A nanobody against a P-II family nitrogen regulator

The starting design is a 117-residue nanobody that lies across a helix, a loop and a strand of its target, a P-II family nitrogen regulator from Gammaproteobacteria. All structures and binding effects here are inferred by computation, not observed.

The target sequence is: MKEIKAYIRQPMTDAVVDALEAMPGIPGVAVTPTYGFGHVVDDGQTARVEMTRLEIEVPDAIADSVVDCVREHARTGAGHVGDGRIYVTELARAVRIADGAEGEAAF

The starting nanobody is: QLQLVESGGGLVQAGGSLRLSCTASGSARRMGWFRQGPGKEREFVAYIRTRDGIIYYADSVKGRFTISRDNAKNTLYLQMNSLKSEDTAVYYCAASVWSDGMYNKVWGKGTRVTVSS

Co-folded model of the target and the binder:
């Protein structure tokens, strides 16, 4: 079991989520607005950049496809600094609160 | 909990048409159709985003299938024209709904479409 955590530019959110939801193996997508302070602009201040955090929990078999999907649809043009990052983590355990389902059954 | 009920599946000759329906018990961010052919993985067919009506089709059905929604009846339709044997599948209605702090995919039970030569 994997979690895909991505930080993407806010305007790309609909395109990325739409592409993810066309994948039959995606059980769900958490979408959280956030801000990054990643670079210094000409006036010496760090620019506040509107970002979206995505969190997707999936079986191992489709994790690479999810990474490819997010990267393809979140990239601006041929790719630019500040387009975001994708992290993949192993899930040791998943539990659905409503019924106690474990592992992939919890998704 | 959102419920999705499909109907309209059946046996049809190649070149024919069929209309699938999916009635939803509530609202969703997005509604669409997937299908699973014999011995194949489930694949995307079409969806509509309810907020602005943006529609997407899989390349394999573009120009032959039309997705639509009746907001008053909370019903999603798939008009399938120029059917081919490759369209034989169980067709699943799917919706994206807000639950537990996230958008969750919810599935119907499916309706079978068989296209005979």
């Amino acid at each position: 079991m994997k979690e895909i955590k991505a930080y993407i530019r806010q305007p790309m959110t609909d395109a990325v989520v739409d592409a993810l939801e066309a994948m039959p193996g995606i059980p769900g997508v958490a979408v959280t607005p956030t801000y990054g302070f990643g670079h210094v602009v000409d006036d010496g201040q760090t620019a506040r950049v509107e970002m979206t955090r995505l969190e997707i929990e999936v079986p191992d078999a489709i994790a690479d496809s999810v990474v490819d999907c997010v990267r393809e649809h979140a990239r601006t043009g041929a790719g630019h600094v500040g387009d975001g990052r994708i992290y993949v983590t192993e899930l040791a355990r998943a539990v659905r609160i409503a019924d106690g389902a474990e592992g992939e059954a919890a998704f | 909990q959102l419920q999705l009920v499909e109907s309209g599946g059946g046996l049809v000759q190649a070149g024919g048409s069929l209309r699938l329906s999916c009635t939803a018990s509530g609202s969703a961010r997005r509604m669409g159709w997937f299908r699973q052919g014999p011995g194949k993985e489930r694949e995307f067919v079409a969806y509509i985003r309810t907020r602005d009506g943006i529609i997407y089709y899989a390349d394999s059905v573009k120009g032959r299938f039309t997705i639509s929604r009746d907001n008053a009846k909370n019903t999603l339709y798939l008009q399938m024209n120029s059917l081919k044997s490759e369209d034989t599948a169980v067709y699943y209605c799917a919706a994206s709904v807000w639950s537990d702090g996230m958008y969750n995919k919810v599935w119907g039970k499916g309706t079978r479409v068989t296209v005979s030569s």

Numbering is sequential along each chain, with no antibody scheme. The binder's Arg29, Arg30, Arg49 and Arg51 form salt bridges along an acidic stripe on the target helix, made of Asp14, Asp18 and Glu21. Its Phe34, Arg42, Phe44 and Trp107 gather around target Ala22 and Pro24, while its Met102, Tyr103 and Lys105 follow the loop and strand beyond.

The first round tries Ile55Thr + Met102Arg. Ile55 has no lasting contact, while Met102 rests against target Val29 and Ala30. The variant is expected to bind more strongly than the starting design and becomes the incumbent, the design on which further substitutions are made. Arg102 lies over target Gly28 and Ala30 and forms a salt bridge with Glu57. Thr55 finds no partner, and binder Tyr47 loses its hydrogen bond to the target's Asp18 backbone. The new charge pair is a plausible benefit, but neither substitution is tested alone.

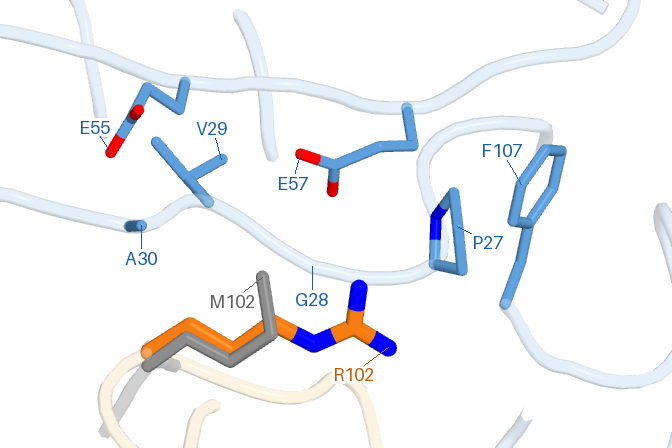
Met102Arg near target Gly28, Ala30 and Glu57, with the old side chain gray, the new one orange and target residues blue. Throughout, dashed lines are the polar contacts of just the one model drawn; a bond that most other predictions lack is treated as absent in the text.

Next comes Lys105Tyr. Lys105 leans on target Glu21, hydrogen-bonds to the backbone of Glu21, Met23 and Ile26, and pairs its own backbone with Pro27. Set against the incumbent, the variant is predicted to be a far weaker binder. It cannot be placed reliably on the target. A lysine ammonium group can serve several carbonyl oxygens at once, which tyrosine probably cannot imitate.

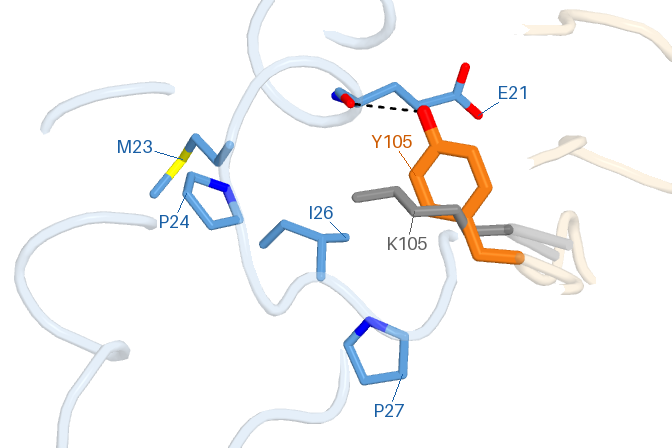
Lys105Tyr beside target Glu21, Met23, Ile26 and Pro27.

Tyr103Lys replaces a residue that pairs backbone to backbone with target Val29 and rests against Val31. According to the prediction, it binds far worse than the incumbent. The backbone bond survives, but the Val31 contact goes, as do binder Arg29's salt bridges, although binder Tyr47 gains a hydrogen bond to target Asp18. Backbone pairing alone seems insufficient without the ring against valine.

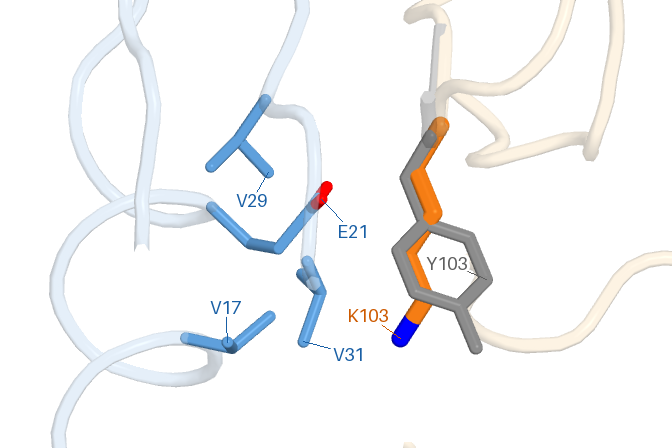
Tyr103Lys with target Val29 and Val31.

Arg30Tyr + Lys105Leu changes both the arginine that forms a salt bridge with target Glu21 and the lysine that holds the loop backbone. The model suggests much weaker binding than the incumbent's. No trustworthy bound arrangement emerges. Removing positive charges near an acidic helix is a likely cost, though the blame cannot be divided.

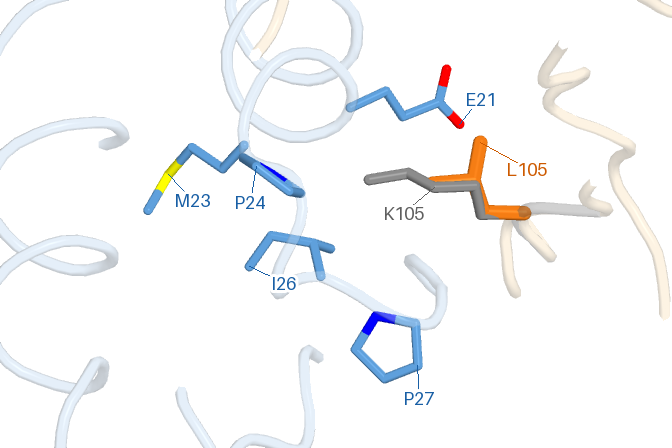
Lys105Leu, with the variant laid onto the earlier design's pose, near target Glu21, Met23 and Ile26.

Tyr103Pro returns to the residue that meets target Val29 and Val31. Compared with the incumbent, this is a much weaker binder in the model. Proline touches Val29 but leaves Val31 and, lacking an amide hydrogen, loses the backbone pairing. Binder Arg29 again gives up its salt bridges. New hydrogen bonds from binder Tyr56 to target Asp18, and from binder Arg102 to the target's Glu55 backbone, apparently cannot compensate.

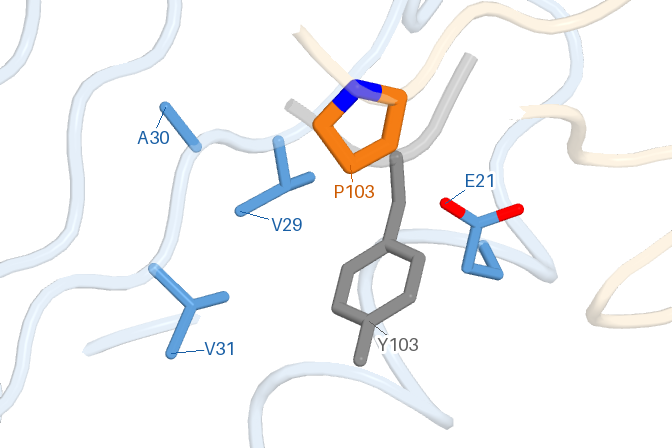
Pro in place of Tyr at binder position 103, beside target Val29, Ala30 and Val31.

Tyr103Phe removes only the hydroxyl from the ring against target Val31. The prediction has it binding about as well as the incumbent, which stays. Phe103 keeps both the Val29 backbone bond and the Val31 contact, though binder Lys105 no longer leans on target Glu21. Taken with lysine and proline, this suggests that the ring matters and the hydroxyl is dispensable.

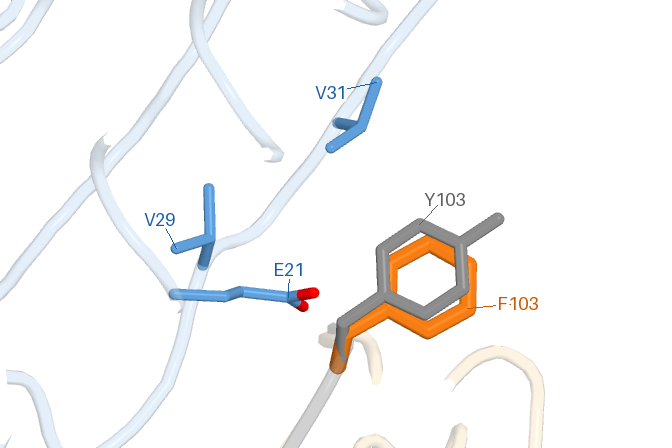
Tyr103Phe with target Glu21, Val29 and Val31.

Tyr56Lys alters a position with no persistent target contact in the incumbent. The variant is expected to show stronger binding and is carried forward. Lys56 has no steady partner either, but binder Arg30 gains a hydrogen bond to the backbone of target Asp18, and binder Tyr47 gains one to its side chain. Direct contacts at position 56 do not explain the result; extra positive charge near the acidic helix may help.

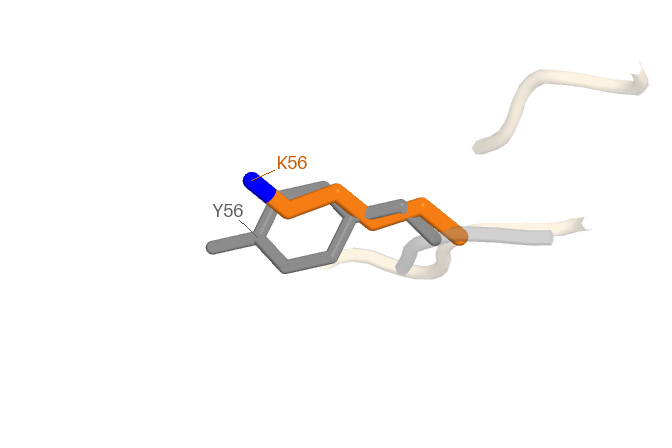
Tyr56Lys, with no target residue close enough to be drawn.

Lys105Glu reverses the charge that faces the backbone of target Glu21, Met23 and Ile26. Against the incumbent, it is computed to be a far weaker binder. Only its backbone bond to Pro27 remains, and binder Arg42 and Trp107 come away from target Pro24. A carboxylate has no hydrogen to offer carbonyl oxygens, so the hold on the whole loop probably slackens.

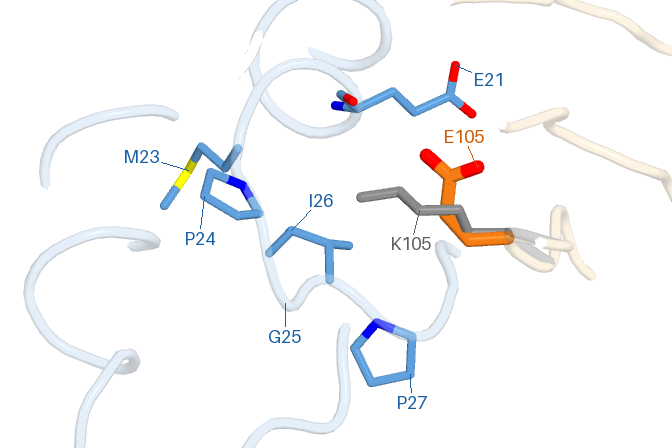
Lys105Glu beside target Glu21 and the loop from Met23 to Pro27.

Ser96Thr adds a methyl group to a side chain that hydrogen-bonds to target Glu21. According to the prediction, it binds worse than the incumbent. Thr96 retains the bond and also presses against Glu21, so the contacts show no obvious loss. A branched side chain may simply fit less comfortably here.

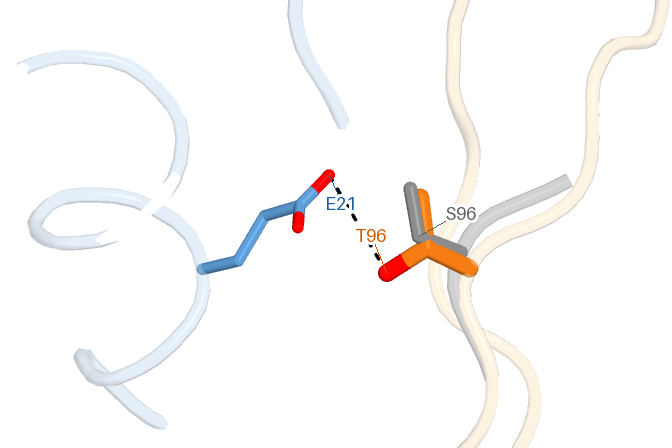
Ser96Thr next to target Glu21.

Arg51Ser + Lys105Arg changes a salt-bridge partner of target Asp14 together with the lysine at the loop. Modelled binding is on par with the incumbent's, and the pair is not adopted. Ser51 lets go of Asp14. Arg105 still bonds to the backbone of target Glu21, Met23 and Pro27, losing Ile26 but lying against the proline. Unless the effects cancel, the Arg51 bridge looks expendable and another positive hydrogen-bond donor can serve at 105.

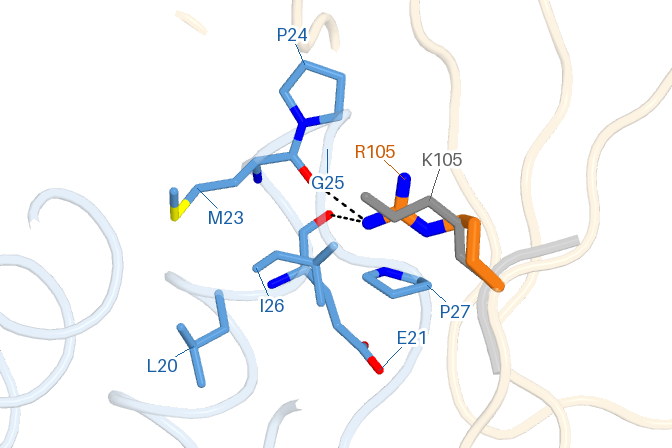
Lys105Arg with target Glu21, Met23, Ile26 and Pro27.

The following round tries Arg29Tyr + Arg102Gln. Arg29 pairs with target Asp14, Asp18 and Glu21 and touches Val17; Arg102 covers target Gly28 and Ala30 and pairs with Glu57. Set beside the incumbent, the variant is a roughly equivalent binder in the prediction and is not kept. Tyr29 only grazes Val17 and Asp18, and Gln102 retains just Ala30. Either those salt bridges are worth little overall, or a gain at one position hides a loss at the other.

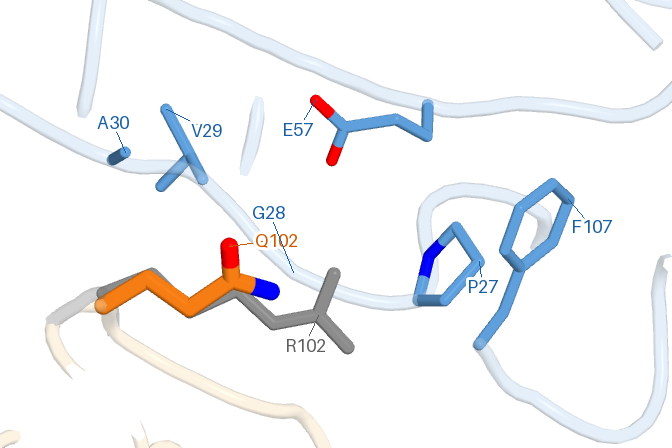
Arg102Gln near target Gly28, Ala30 and Glu57.

Gly101Thr puts a side chain on a residue that just brushes target Ala30. The calculation has it binding worse than the incumbent. Thr101 is no more engaged, and binder Arg30 loses its bond to the target's Asp18 backbone. The local contacts explain little, but glycine may allow a loop shape that threonine resists.

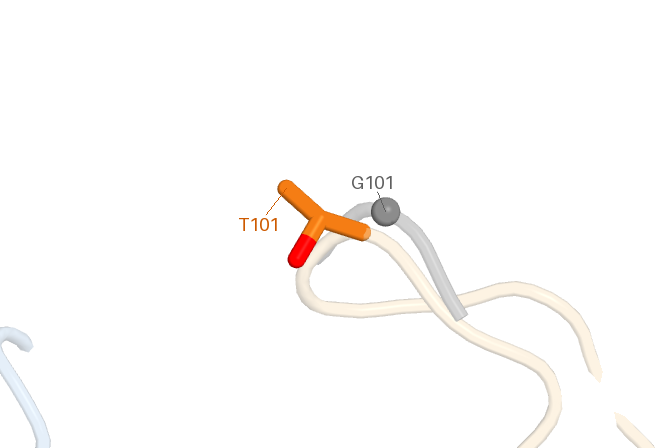
Gly101Thr, with no target residue within drawing distance.

In Tyr47Glu + Ser96Val, the outgoing tyrosine touches and hydrogen-bonds to target Asp18, and the serine bonds to target Glu21. Binding is expected to be far weaker than the incumbent's. Glu47 puts a negative charge beside Asp18, Val96 meets Glu21 without a hydrogen bond, and binder Arg29 loses its bridges to target Asp14 and Asp18. Repulsion and the missing hydroxyl could both contribute.

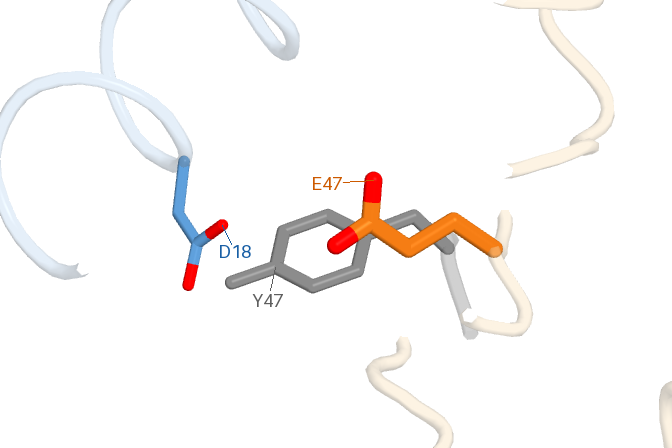
Tyr47Glu beside target Asp18.

Arg102Tyr replaces the arginine that reaches across target Gly28 and Ala30 to Glu57. Relative to the incumbent, the variant is predicted to be a much poorer binder. The model settles on no dependable complex. Since methionine and glutamine are both accommodated, lost charge is unlikely to be the whole story, and a rigid, bulky ring may not fit against this strand.

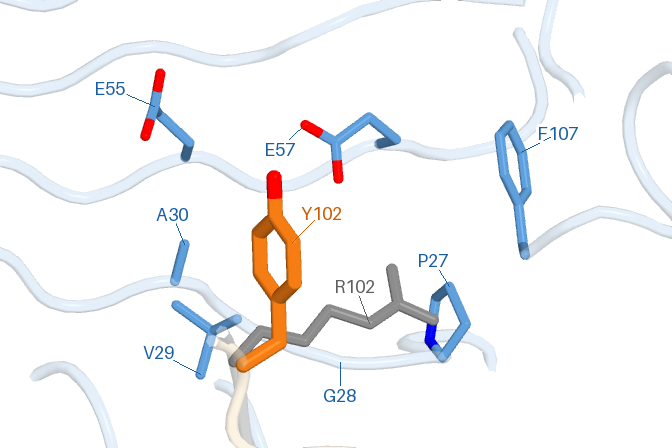
Arg102Tyr with target Gly28, Ala30, Glu57 and Phe107.

Arg49Tyr changes a residue that lies against target Asp14 and forms salt bridges with both Asp14 and Asp18. By the prediction, it binds far worse than the incumbent. Tyr49 touches and hydrogen-bonds to Asp18 alone. Binder Arg29 and Arg51 also lose their bridges to Asp14, and binder Tyr47 its bond to Asp18, suggesting that Arg49 organizes this polar cluster.

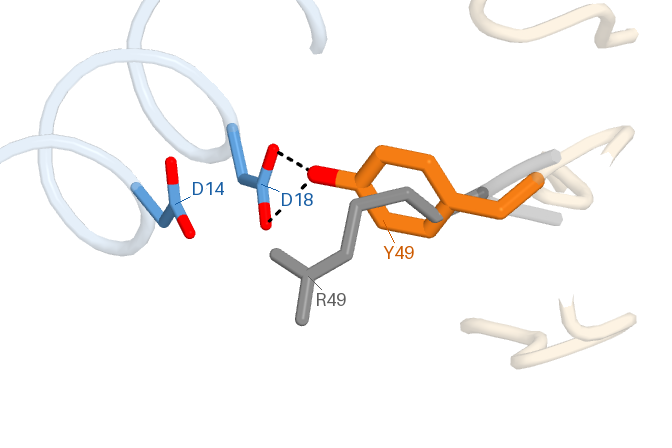
Arg49Tyr facing target Asp14 and Asp18.

Arg29His exchanges the arginine that touches target Val17 and pairs with Asp14, Asp18 and Glu21. The variant is expected to bind more strongly than the incumbent and takes its place. His29 merely skims Glu21. Binder Tyr47 shifts its hydrogen bond to the Asp18 backbone, while binder Arg30 and Lys105 lose their bonds to the backbone of target Asp18 and Glu21, respectively. These contacts do not account for the gain. Perhaps a smaller, mostly neutral residue relieves crowding among arginines competing for the same carboxylates.

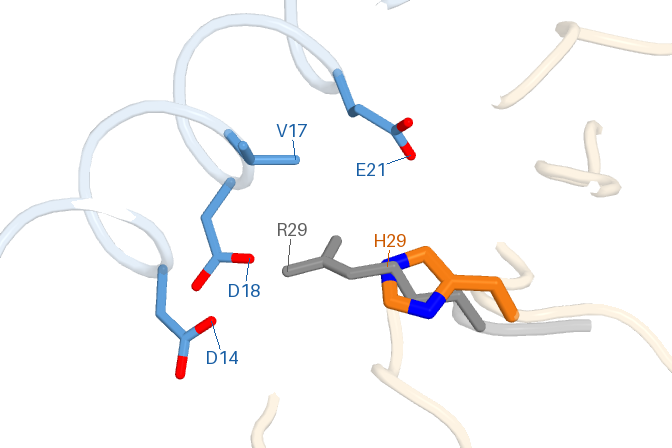
Arg29His near target Asp14, Val17, Asp18 and Glu21.

Arg30Trp + Lys56Tyr replaces an arginine now paired with target Asp18 and Glu21, and a lysine that scarcely reaches target Ala19. Against the incumbent, the variant is modelled as a far weaker binder. Trp30 contacts and hydrogen-bonds to Glu21, and Tyr56 does the same with Asp18. Neutral hydrogen bonds seem a poor trade for positive charge here, but the pair also undoes an earlier gain, so tryptophan's share is uncertain.

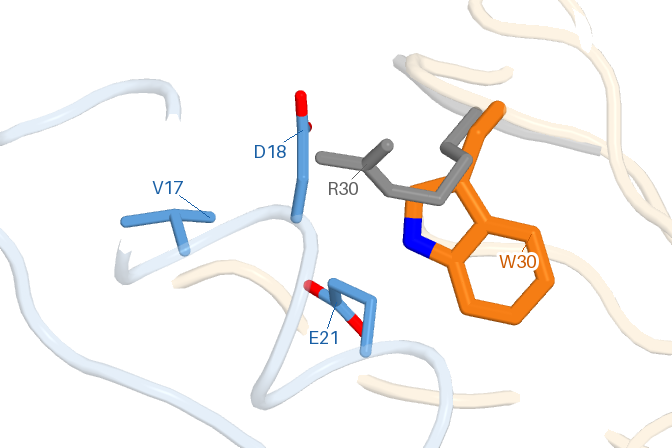
Arg30Trp with target Val17, Asp18 and Glu21.

Lys105Phe puts a ring where lysine bonds to the backbone of target Met23, Ile26 and Pro27. According to the prediction, it binds far worse than the incumbent. Phe105 keeps the Pro27 bond and nestles against target Leu20, Glu21 and Ile26 through Val29. However, the side-chain hydrogen bonds vanish, and binder Phe34 and Phe44 lose target Pro24 and Ala22, respectively. Broad nonpolar contact apparently cannot replace a positive donor here.

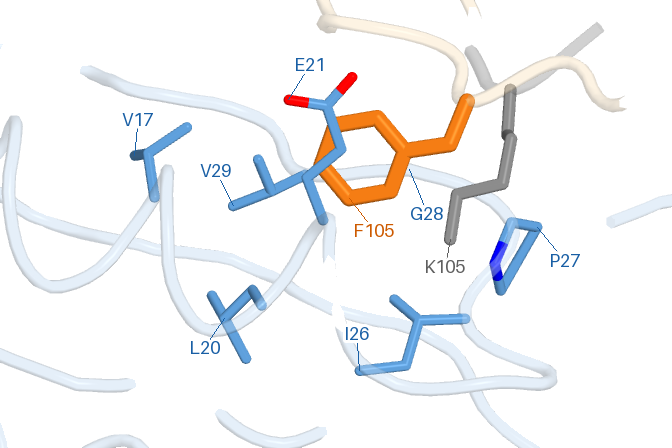
Lys105Phe among target Leu20, Glu21, Ile26, Pro27 and Val29.

The best design overall carries Arg29His + Ile55Thr + Tyr56Lys + Met102Arg. It is predicted to bind far better than the start, with a confidently modelled interface.

Its sequence is: QLQLVESGGGLVQAGGSLRLSCTASGSAHRMGWFRQGPGKEREFVAYIRTRDGITKYADSVKGRFTISRDNAKNTLYLQMNSLKSEDTAVYYCAASVWSDGRYNKVWGKGTRVTVSS

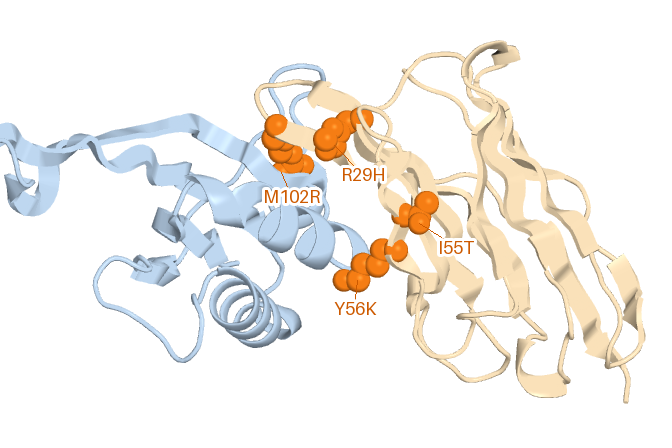
The final complex, with the target pale blue, the binder pale orange and the side chains that differ from the start as orange spheres.

Against the target's acidic helix, the predictions favor arginines at binder positions 30 and 49, supported by the hydroxyls of Tyr47 and a small Ser96. Placement seems to matter more than total charge: lysine is preferred to tyrosine at 56, yet histidine is preferred to arginine at 29, and Arg51 may be optional. At the target loop, they favor a positive donor at binder position 105, lysine or possibly arginine, with binder Phe34, Arg42, Phe44 and Trp107, never themselves varied, covering target Ala22 and Pro24. Along the strand, they favor a binder with Gly101, a flexible residue such as arginine at 102, and tyrosine or phenylalanine at 103 with its backbone pairing intact. They argue against acidic residues facing the helix or the loop carbonyls, branching at 96 or 101, lysine or proline at 103, and aromatic rings at 30, 49, 102 or 105, even when a ring touches more of the target.